# An antibody Fv against a Streptococcus dysgalactiae AMP-binding protein

An asparagine near the end of a helix marked this site on the AMP-binding protein of Streptococcus dysgalactiae, beside a loop and a largely hydrophobic strand. Every structure and outcome here was computed, and none was measured.

Target (possibly a single domain): MAIDVTSLYNRRRDNRWDRVSVGDFLERVTYSYPNKEAIVAYEGAYAYQDFARLTYQEAENAANQFANSLLATGLERGDRVLLYCDNSSEAMIAKLGIAKAGLVVVPVNTMVALDVTAHIIELTEPKFVLADAEHVSTISGLLNEKGIEINVVIPLVEKFQMIVKILRLF

Starting Fv: VH: EVQLVQSGAEVKKPGESLKISCRGSGYTFTSFPIGWVRQMPGKGLEWMGIIIPSSGTTRYSPSFQGQVTISADKSINTAYLQWSSLKASDTAMYYCARVNLASVIAGGEEVYWGQGTLVTVSS VL: DIQMTQSPSSLSASVGDRVTITCRASQSILIGLNWYQQKPGKTPKLLIYAASFLASGVPSRFSGSGSGTDFTLTISSLQPEDFATYYCQQRFLKFLWSFGQGTKVEIK

Backbone model:
Amino acid sequence: MAIDVTSLYNRRRDNRWDRVSVGDFLERVTYSYPNKEAIVAYEGAYAYQDFARLTYQEAENAANQFANSLLATGLERGDRVLLYCDNSSEAMIAKLGIAKAGLVVVPVNTMVALDVTAHIIELTEPKFVLADAEHVSTISGLLNEKGIEINVVIPLVEKFQMIVKILRLF
Amino acid sequence: EVQLVQSGAEVKKPGESLKISCRGSGYTFTSFPIGWVRQMPGKGLEWMGIIIPSSGTTRYSPSFQGQVTISADKSINTAYLQWSSLKASDTAMYYCARVNLASVIAGGEEVYWGQGTLVTVSS
Amino acid sequence: DIQMTQSPSSLSASVGDRVTITCRASQSILIGLNWYQQKPGKTPKLLIYAASFLASGVPSRFSGSGSGTDFTLTISSLQPEDFATYYCQQRFLKFLWSFGQGTKVEIK
């Protein structure tokens, strides 16, 4: 089994790599190694069983579907999406999909203090929030209590289901 | 169960002051904003403004800025809409609504309306 | 300030008809659009939120679509209880929410 230790988590240090988005990098690796395992999650780090082990092709397909679903909402290049969840296969695919859509992920760990989370939201002004289901009420409560308007807060797992439904409507 | 109960109908003369109320129950009052909506007789819905009860922060639609005051008393779970000097054109139904600044797709979006307060202003 | 323009302002239809109401925003509101139904003497009732999601207890004959500036409410087969006024509402811009002018659906 091959664990791809975030080959898409690129710390570029030269101009050549500055021109390659994370999404472009995934496509290039997938072309070469479509059936090699890209994402392998331990128990508790995925919601759907199918996301326990993903090949590069499966990760590429899921990330593309996620990206298309985000763009269908009218988000534009450079818009920020808050990701309020623990690490998981779905969270990794969401990060890849956000990047492939030309959007900016703002990852916030759910263990971070709520006043720090509020500050990050105010600073980055995200258009959407994607959150683990168990954290949706916490983030929504923060937004309502602080008077911070975010159009959409979506449980991450339900986003994958809705993505399929939304894509079929288009 | 979430309920918003508004004060009763009012009959007033131009130039009089008025304060109508919206009492929230069945939830933590400071956890959700309260908005106000006007509906003039035979007309559509008009958003007036919103209050964040925890901080007292208000925002008004431009056409209502300076025309009304929105406030809240969180010790009695009540939001208010107030005029210092009523005009005949203020004759309308006024609704309060508990709103959610986050549109949460899982579990649905819920908007809870008060029953409305009819305000009649006539000379 | 975001202006919401509904079309048509009124329509006449028969039970069983497919009814389509449109709403246009003066600037992109992504999917920050709700649809409400209001019957005479009643409080408004949320039908659709986030452009396309049915509110709790709303019949499946109601559907919503669109994103950005152009949105549609569809009633696939009009029922007698659907004769009402329908409003779109943007809830995108900070606390400066606004309603469309309304579309009255009348029995033919």
């Amino acid at each position: 089994m091959a664990i791809d230790v975030t080959s898409l988590y690129n710390r570029r240090r030269d101009n050549r790599w500055d021109r390659v988005s994370v999404g472009d990098f995934l496509e290039r690796v997938t072309y070469s190694y479509p059936n090699k395992e890209a994402i392998v999650a331990y128990e508790g780090a995925y919601a759907y069983q199918d996301f326990a082990r993903l090949t590069y092709q499966e990760a590429e397909n899921a990330a593309n579907q996620f990206a298309n679903s985000l763009l269908a909402t009218g988000l534009e290049r450079g818009d920020r999406v808050l990701l309020y969840c623990d690490n998981s296969s779905e969270a990794m695919i969401a990060k890849l999909g956000i990047a492939k859509a030309g959007l900016v992920v703002v990852p916030v760990n759910t263990m971070v203090a709520l006043d720090v989370t509020a500050h990050i939201i105010e600073l980055t002004e995200p258009k959407f929030v994607l959150a683990d289901a168990e954290h949706v009420s916490t983030i929504s409560g923060l937004l309502n209590e602080k008077g911070i308007e975010i159009n959409v807060v979506i449980p991450l797992v339900e986003k994958f289901q809705m993505i399929v439904k939304i894509l079929r409507l288009f | 169960e979430v309920q918003l109960v508004q004060s009763g109908a009012e009959v007033k003369k131009p130039g009089e002051s008025l304060k109508i109320s919206c009492r929230g129950s069945g939830y933590t009052f400071t956890s959700f904003p309260i908005g106000w909506v006007r509906q003039m007789p035979g007309k559509g819905l008009e958003w007036m403004g919103i209050i964040i009860p925890s901080s007292g922060t208000t925002r008004y639609s431009p056409s209502f800025q300076g025309q009304v005051t929105i406030s809240a008393d969180k010790s009695i779970n009540t939001a208010y809409l107030q005029w210092s000097s009523l005009k005949a054109s203020d004759t309308a139904m006024y609704y309060c609504a508990r709103v959610n600044l986050a549109s949460v797709i899982a579990g649905g979006e819920e908007v809870y309306w008060g029953q409305g307060t009819l305000v009649t202003v006539s000379s | 300030d975001i202006q919401m323009t509904q079309s048509p302002s009124s329509l006449s239809a028969s039970v069983g008809d497919r009814v389509t109401i449109t709403c246009r925003a003066s600037q992109s509101i992504l999917i920050g659009l709700n649809w409400y139904q209001q019957k005479p003497g009643k409080t408004p009732k949320l039908l659709i939120y986030a452009a396309s999601f049915l509110a709790s207890g709303v019949p499946s004959r109601f559907s919503g679509s669109g994103s950005g500036t152009d949105f549609t409410l569809t009633i696939s087969s009009l029922q007698p209880e659907d004769f009402a006024t329908y409003y779109c509402q943007q809830r995108f811009l900070k606390f400066l929410w606004s309603f469309g002018q309304g579309t009255k659906v009348e029995i033919k």

Numbering is sequential along each chain; binder residues carry VH or VL, and all others are the target's.

At the start, CDR-H3 ran from Asn144 past Glu149 to the strand at Val152 to Ile154. CDR-H1 and CDR-H2 met the helix end, while CDR-L1 covered a patch around Thr73 and Phe128. Each mutant was made from the current lead and compared with it.

## 1. VL Trp97Tyr

VL Trp97Tyr scored level with the starting design and was not kept. In CDR-L3, tyrosine reproduced tryptophan's hydrogen bond and packing with Glu149. New contacts from VL Ile31 and VL Ser52 to Phe170 brought no net gain.

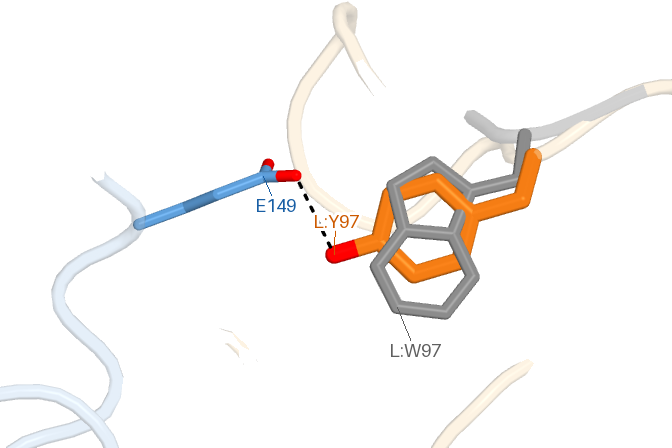
VL Trp97Tyr beside Glu149, with the old side chain gray, the new one orange and target residues blue. Throughout, dashed lines are the polar contacts of just the one model drawn; the description keeps to bonds found in a majority of the models.

## 2. VL Phe92Leu

The predicted effect of VL Phe92Leu was neutral, so the lead stood. This CDR-L3 phenylalanine had only grazed Glu149 and Asn151, and leucine grazed Glu149 alone. Extra CDR-H3 backbone hydrogen bonds with Val152 did not change the verdict.

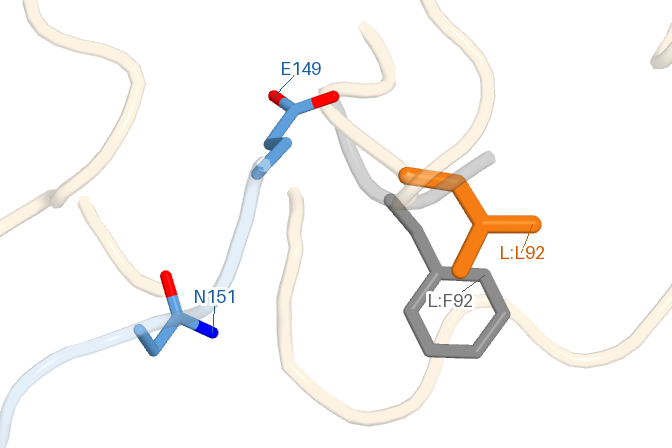
VL Phe92Leu with Glu149 and Asn151.

## 3. VH Ile105Tyr

VH Ile105Tyr was neither favored nor disfavored by the calculation, and was set aside. Tyrosine lost isoleucine's packing against Val152 and Ile154 but held the backbone hydrogen bond with Val153. Perhaps this CDR-H3 position depended more on its main chain.

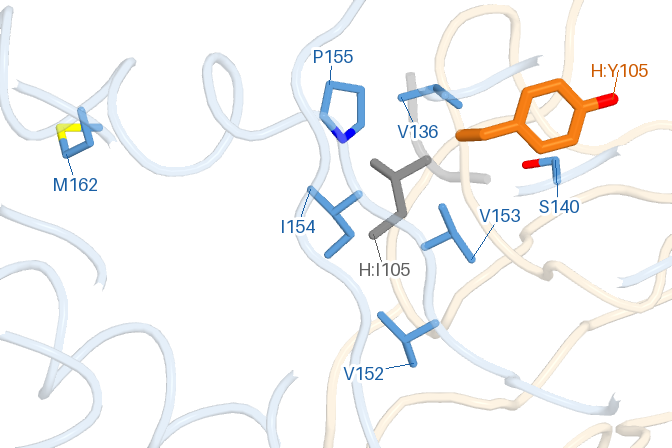
VH Ile105Tyr with nearby residues including Val152, Val153 and Ile154.

## 4. VH Ile52Tyr

VH Ile52Tyr scored below the current lead. The CDR-H2 isoleucine had rested against Gly147, and the mutant could not be placed reliably. A glycine lets a partner approach the backbone closely, which may have left little room for a ring.

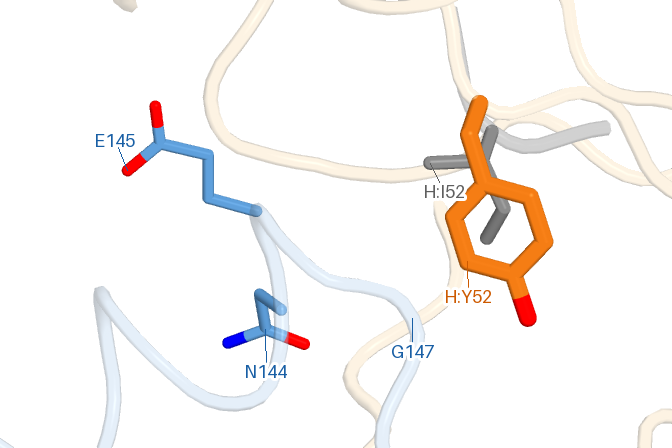
VH Ile52Tyr with Asn144, Glu145 and Gly147.

## 5. VH Ile52Lys

VH Ile52Lys was expected to reduce affinity sharply. Again no trustworthy binding mode replaced the Gly147 contact. Both replacements were longer and more polar than isoleucine, suggesting a preference for a compact, nonpolar side chain.

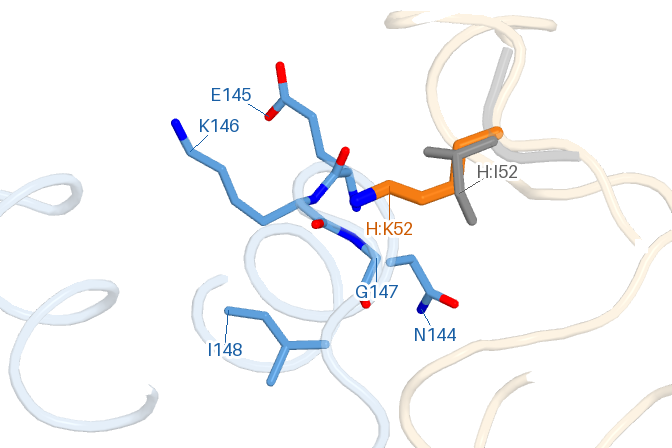
VH Ile52Lys, laid onto the earlier design's pose, with target residues Asn144 to Ile148.

## 6. VH Ser31Leu

The calculation disfavored VH Ser31Leu. The CDR-H1 serine had just brushed Asn144 and Glu145, and the mutant's position on the target was uncertain. Such faint contacts did not explain the loss.

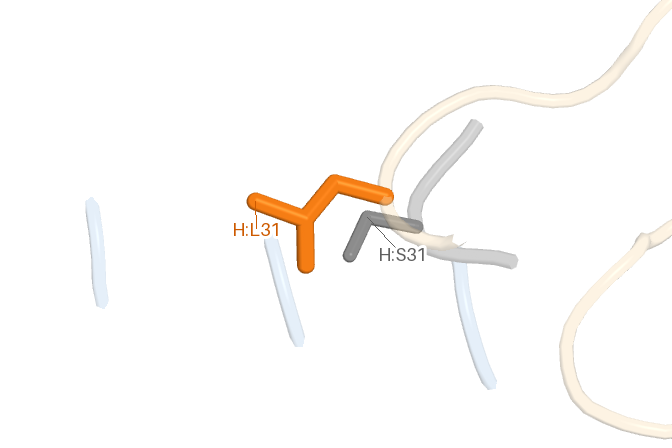
VH Ser31Leu, with no target residue close enough to be drawn.

## 7. VL Leu30Arg

For VL Leu30Arg, the predicted effect was negative. Leucine in CDR-L1 had lain against Gly74, Leu75 and Lys127; arginine instead hydrogen-bonded to the Phe170 backbone. VL Ile31 lost Thr73 and Phe128, and VL Ser67 lost its bond to the Ala72 backbone. A positive charge probably suited this largely nonpolar patch poorly, especially beside Lys127.

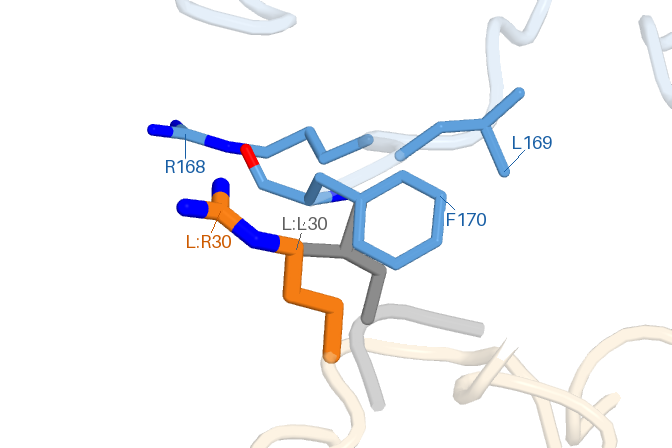
VL Leu30Arg with Arg168, Leu169 and Phe170, the old binder laid onto the new pose.

## 8. VH Leu101Tyr

VH Leu101Tyr scored far below the current lead. This CDR-H3 leucine had nestled among Asn144, Gly147, Ile148 and Glu149, its backbone bonding to Asn144 and Ile150. The mutant had no dependable pose, plausibly because the ring was too large for that niche.

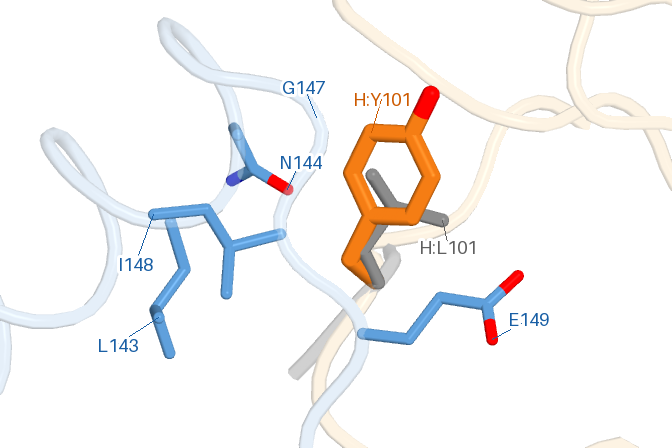
VH Leu101Tyr with Leu143, Asn144, Gly147, Ile148 and Glu149.

## 9. VL Leu30Ile

VL Leu30Ile was expected to enhance affinity and became the current lead. Isoleucine retained Gly74, Leu75 and Lys127 while also reaching Thr73 and Phe128. Branching closer to the backbone apparently fitted the same hydrophobic volume more fully into the patch.

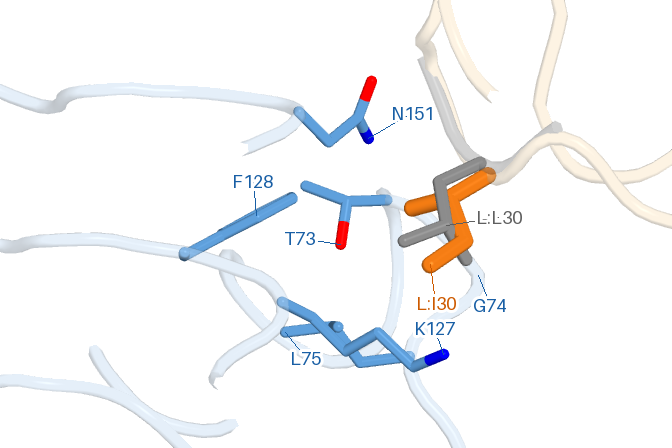
VL Leu30Ile with Thr73, Gly74, Leu75, Lys127 and Phe128.

## 10. VH Ser103Tyr

VH Ser103Tyr was disfavored by the calculation. Tyrosine preserved this CDR-H3 serine's backbone bond with Val153 and added packing against Asn151 and Val152, while VH Phe32 came away from Asn144. The rigid ring may have been awkward beside the strand, though the contacts did not settle that.

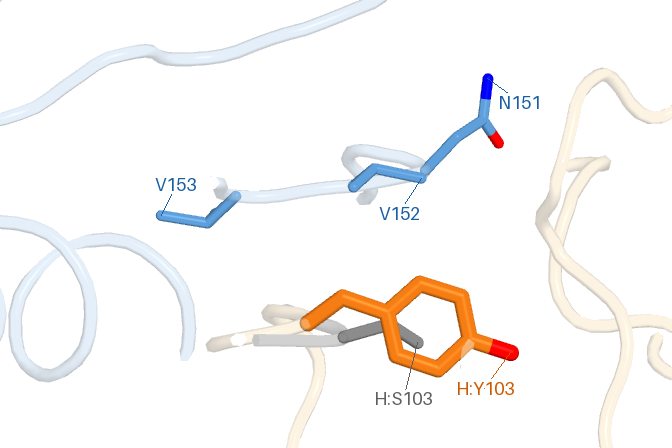
VH Ser103Tyr with Asn151, Val152 and Val153.

## 11. VL Ile30Gly

The predicted effect of VL Ile30Gly was strongly negative. Of the whole patch that isoleucine had covered, only a faint touch on Thr73 survived. The framework residue VL Ser67 also lost Ala72 and Thr73, suggesting that the missing side chain had steadied this part of VL on the target.

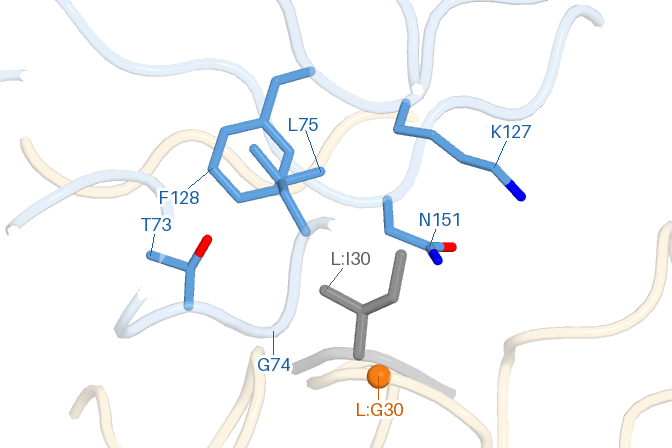
VL Ile30Gly with Thr73, Gly74, Leu75, Lys127 and Phe128.

## 12. VL Leu93Ile

VL Leu93Ile scored well below the current lead. A glancing contact with Glu149 gave way to one with Asn151, too little to explain so large a drop. The altered branching may have disturbed CDR-L3 itself.

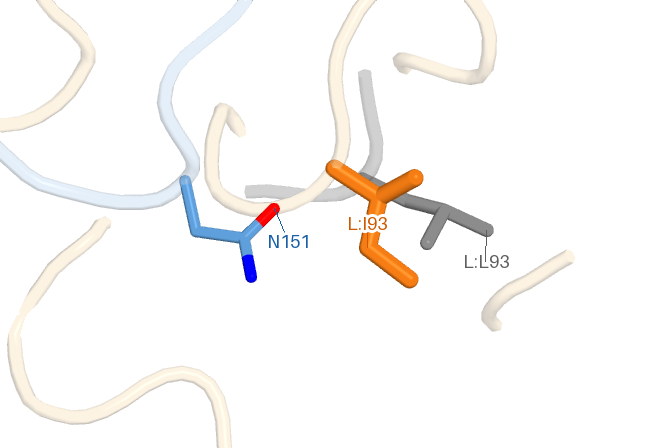
VL Leu93Ile with Asn151, the old binder laid onto the new pose.

## 13. VH Asn100Asp

VH Asn100Asp was expected to reduce affinity substantially. The hydrogen bond from this CDR-H3 position to Asn144 persisted, but VH Val104 lost Val153 and VL Ile30 lost Gly74. Aspartate trades a hydrogen-bond donor for a negative charge, which was probably costly to shield from water.

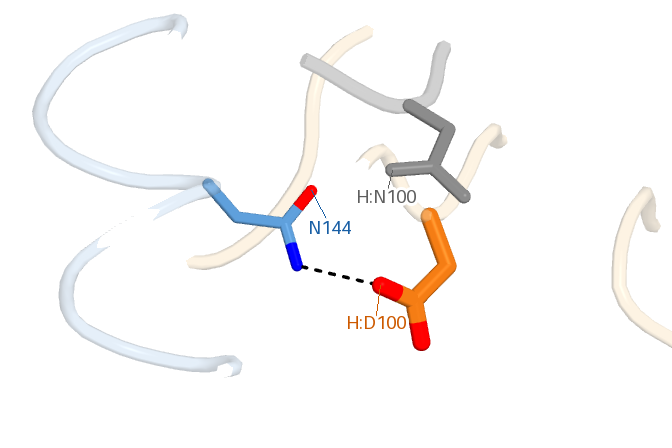
VH Asn100Asp with Asn144.

## 14. VH Val99Ile

The calculation strongly disfavored VH Val99Ile. Both side chains only skimmed Asn144, yet VH Val104 lost Val136, VH Ile105 lost its backbone bond with Val153, and VL Ile30 lost Gly74. Extra bulk at the base of CDR-H3 may have shifted the loop.

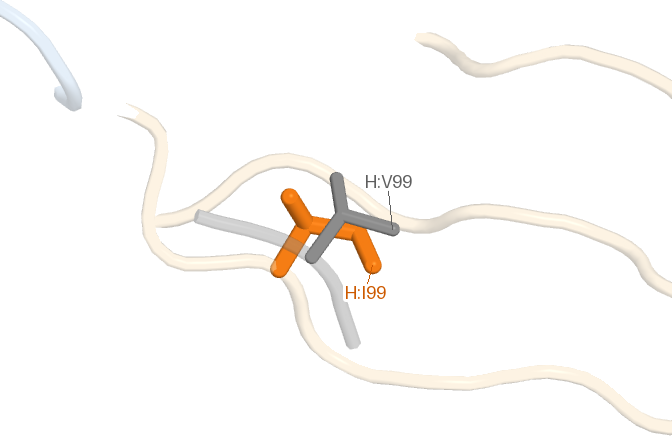
VH Val99Ile, with no target residue near enough to be drawn.

## 15. VL Trp97Tyr

Made on the lead carrying VL Ile30, VL Trp97Tyr scored far below it. Tryptophan had been bonded to and packed against Glu149, whereas the mutant could not be positioned with confidence. The contacts did not reveal why a previously neutral swap now fared so differently.

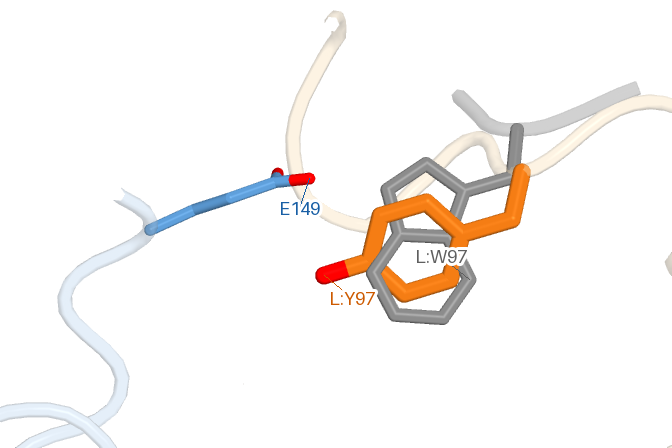
VL Trp97Tyr with Glu149, the mutant laid onto the earlier design's pose.

## 16. VH Ser103Met

The predicted effect of VH Ser103Met was positive, and this mutant became the current lead. Methionine kept the backbone bond with Val153, added another with Asn151 and lay against Val152. VH Phe32 lost Asn144, as it had with tyrosine, so that loss did not distinguish the swaps. A flexible, unbranched side chain probably allowed closer backbone pairing than the ring had.

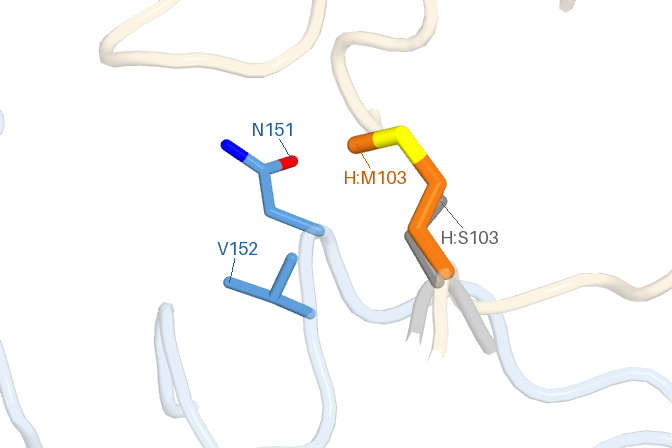
VH Ser103Met with Asn151 and Val152.

## 17. VL Trp97Tyr

With VH Met103 also in place, VL Trp97Tyr was disfavored by the calculation and dropped. Tryptophan by then only grazed Glu149, and tyrosine restored both hydrogen bond and packing. The contacts therefore did not account for the result; tryptophan may have helped support the antibody's own loops.

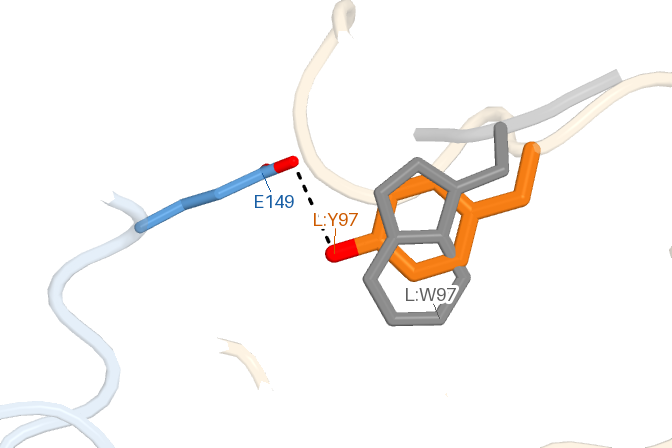
VL Trp97Tyr with Glu149.

## The final design and what the target wants

The best design combined VL Leu30Ile with VH Ser103Met. It scored far above the start, with moderate confidence in the predicted interface.

Final Fv: VH: EVQLVQSGAEVKKPGESLKISCRGSGYTFTSFPIGWVRQMPGKGLEWMGIIIPSSGTTRYSPSFQGQVTISADKSINTAYLQWSSLKASDTAMYYCARVNLAMVIAGGEEVYWGQGTLVTVSS VL: DIQMTQSPSSLSASVGDRVTITCRASQSIIIGLNWYQQKPGKTPKLLIYAASFLASGVPSRFSGSGSGTDFTLTISSLQPEDFATYYCQQRFLKFLWSFGQGTKVEIK

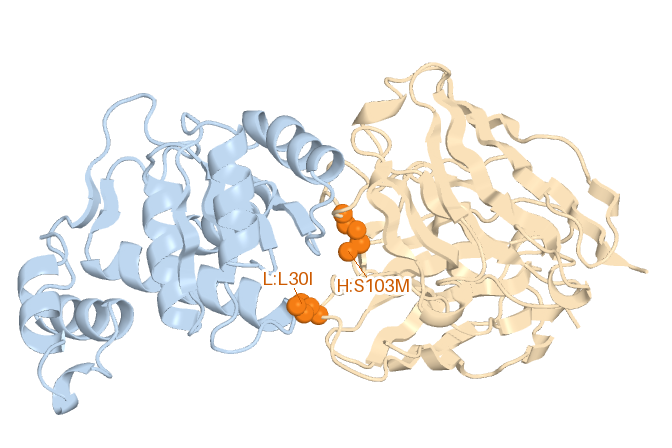
The whole final complex, with the target pale blue, the binder pale orange and side chains that differ from the start as orange spheres.

The predictions favored CDR-H3 backbone pairing with Asn151 and Val153, with flexible, hydrophobic VH Met103 against Val152. VH Ile105 also paired with the strand but tolerated tyrosine. Around Asn144 and Gly147, they favored neutral, hydrogen-bonding VH Asn100 and aliphatic VH Leu101 and VH Ile52. The patch from Thr73 to Leu75, with Lys127 and Phe128, was best served by branched, nonpolar VL Ile30, flanked in the model by VL Ile31 and VL Ser67.

The calculation argued against tyrosine at VH 52, 101 and 103, the charges tried at VH 52, VH 100 and VL 30, and glycine at VL 30. It also favored leaving VH Ser31, VH Val99, VL Leu93 and, in the later leads, VL Trp97 alone, even where their contact with the target looked slight.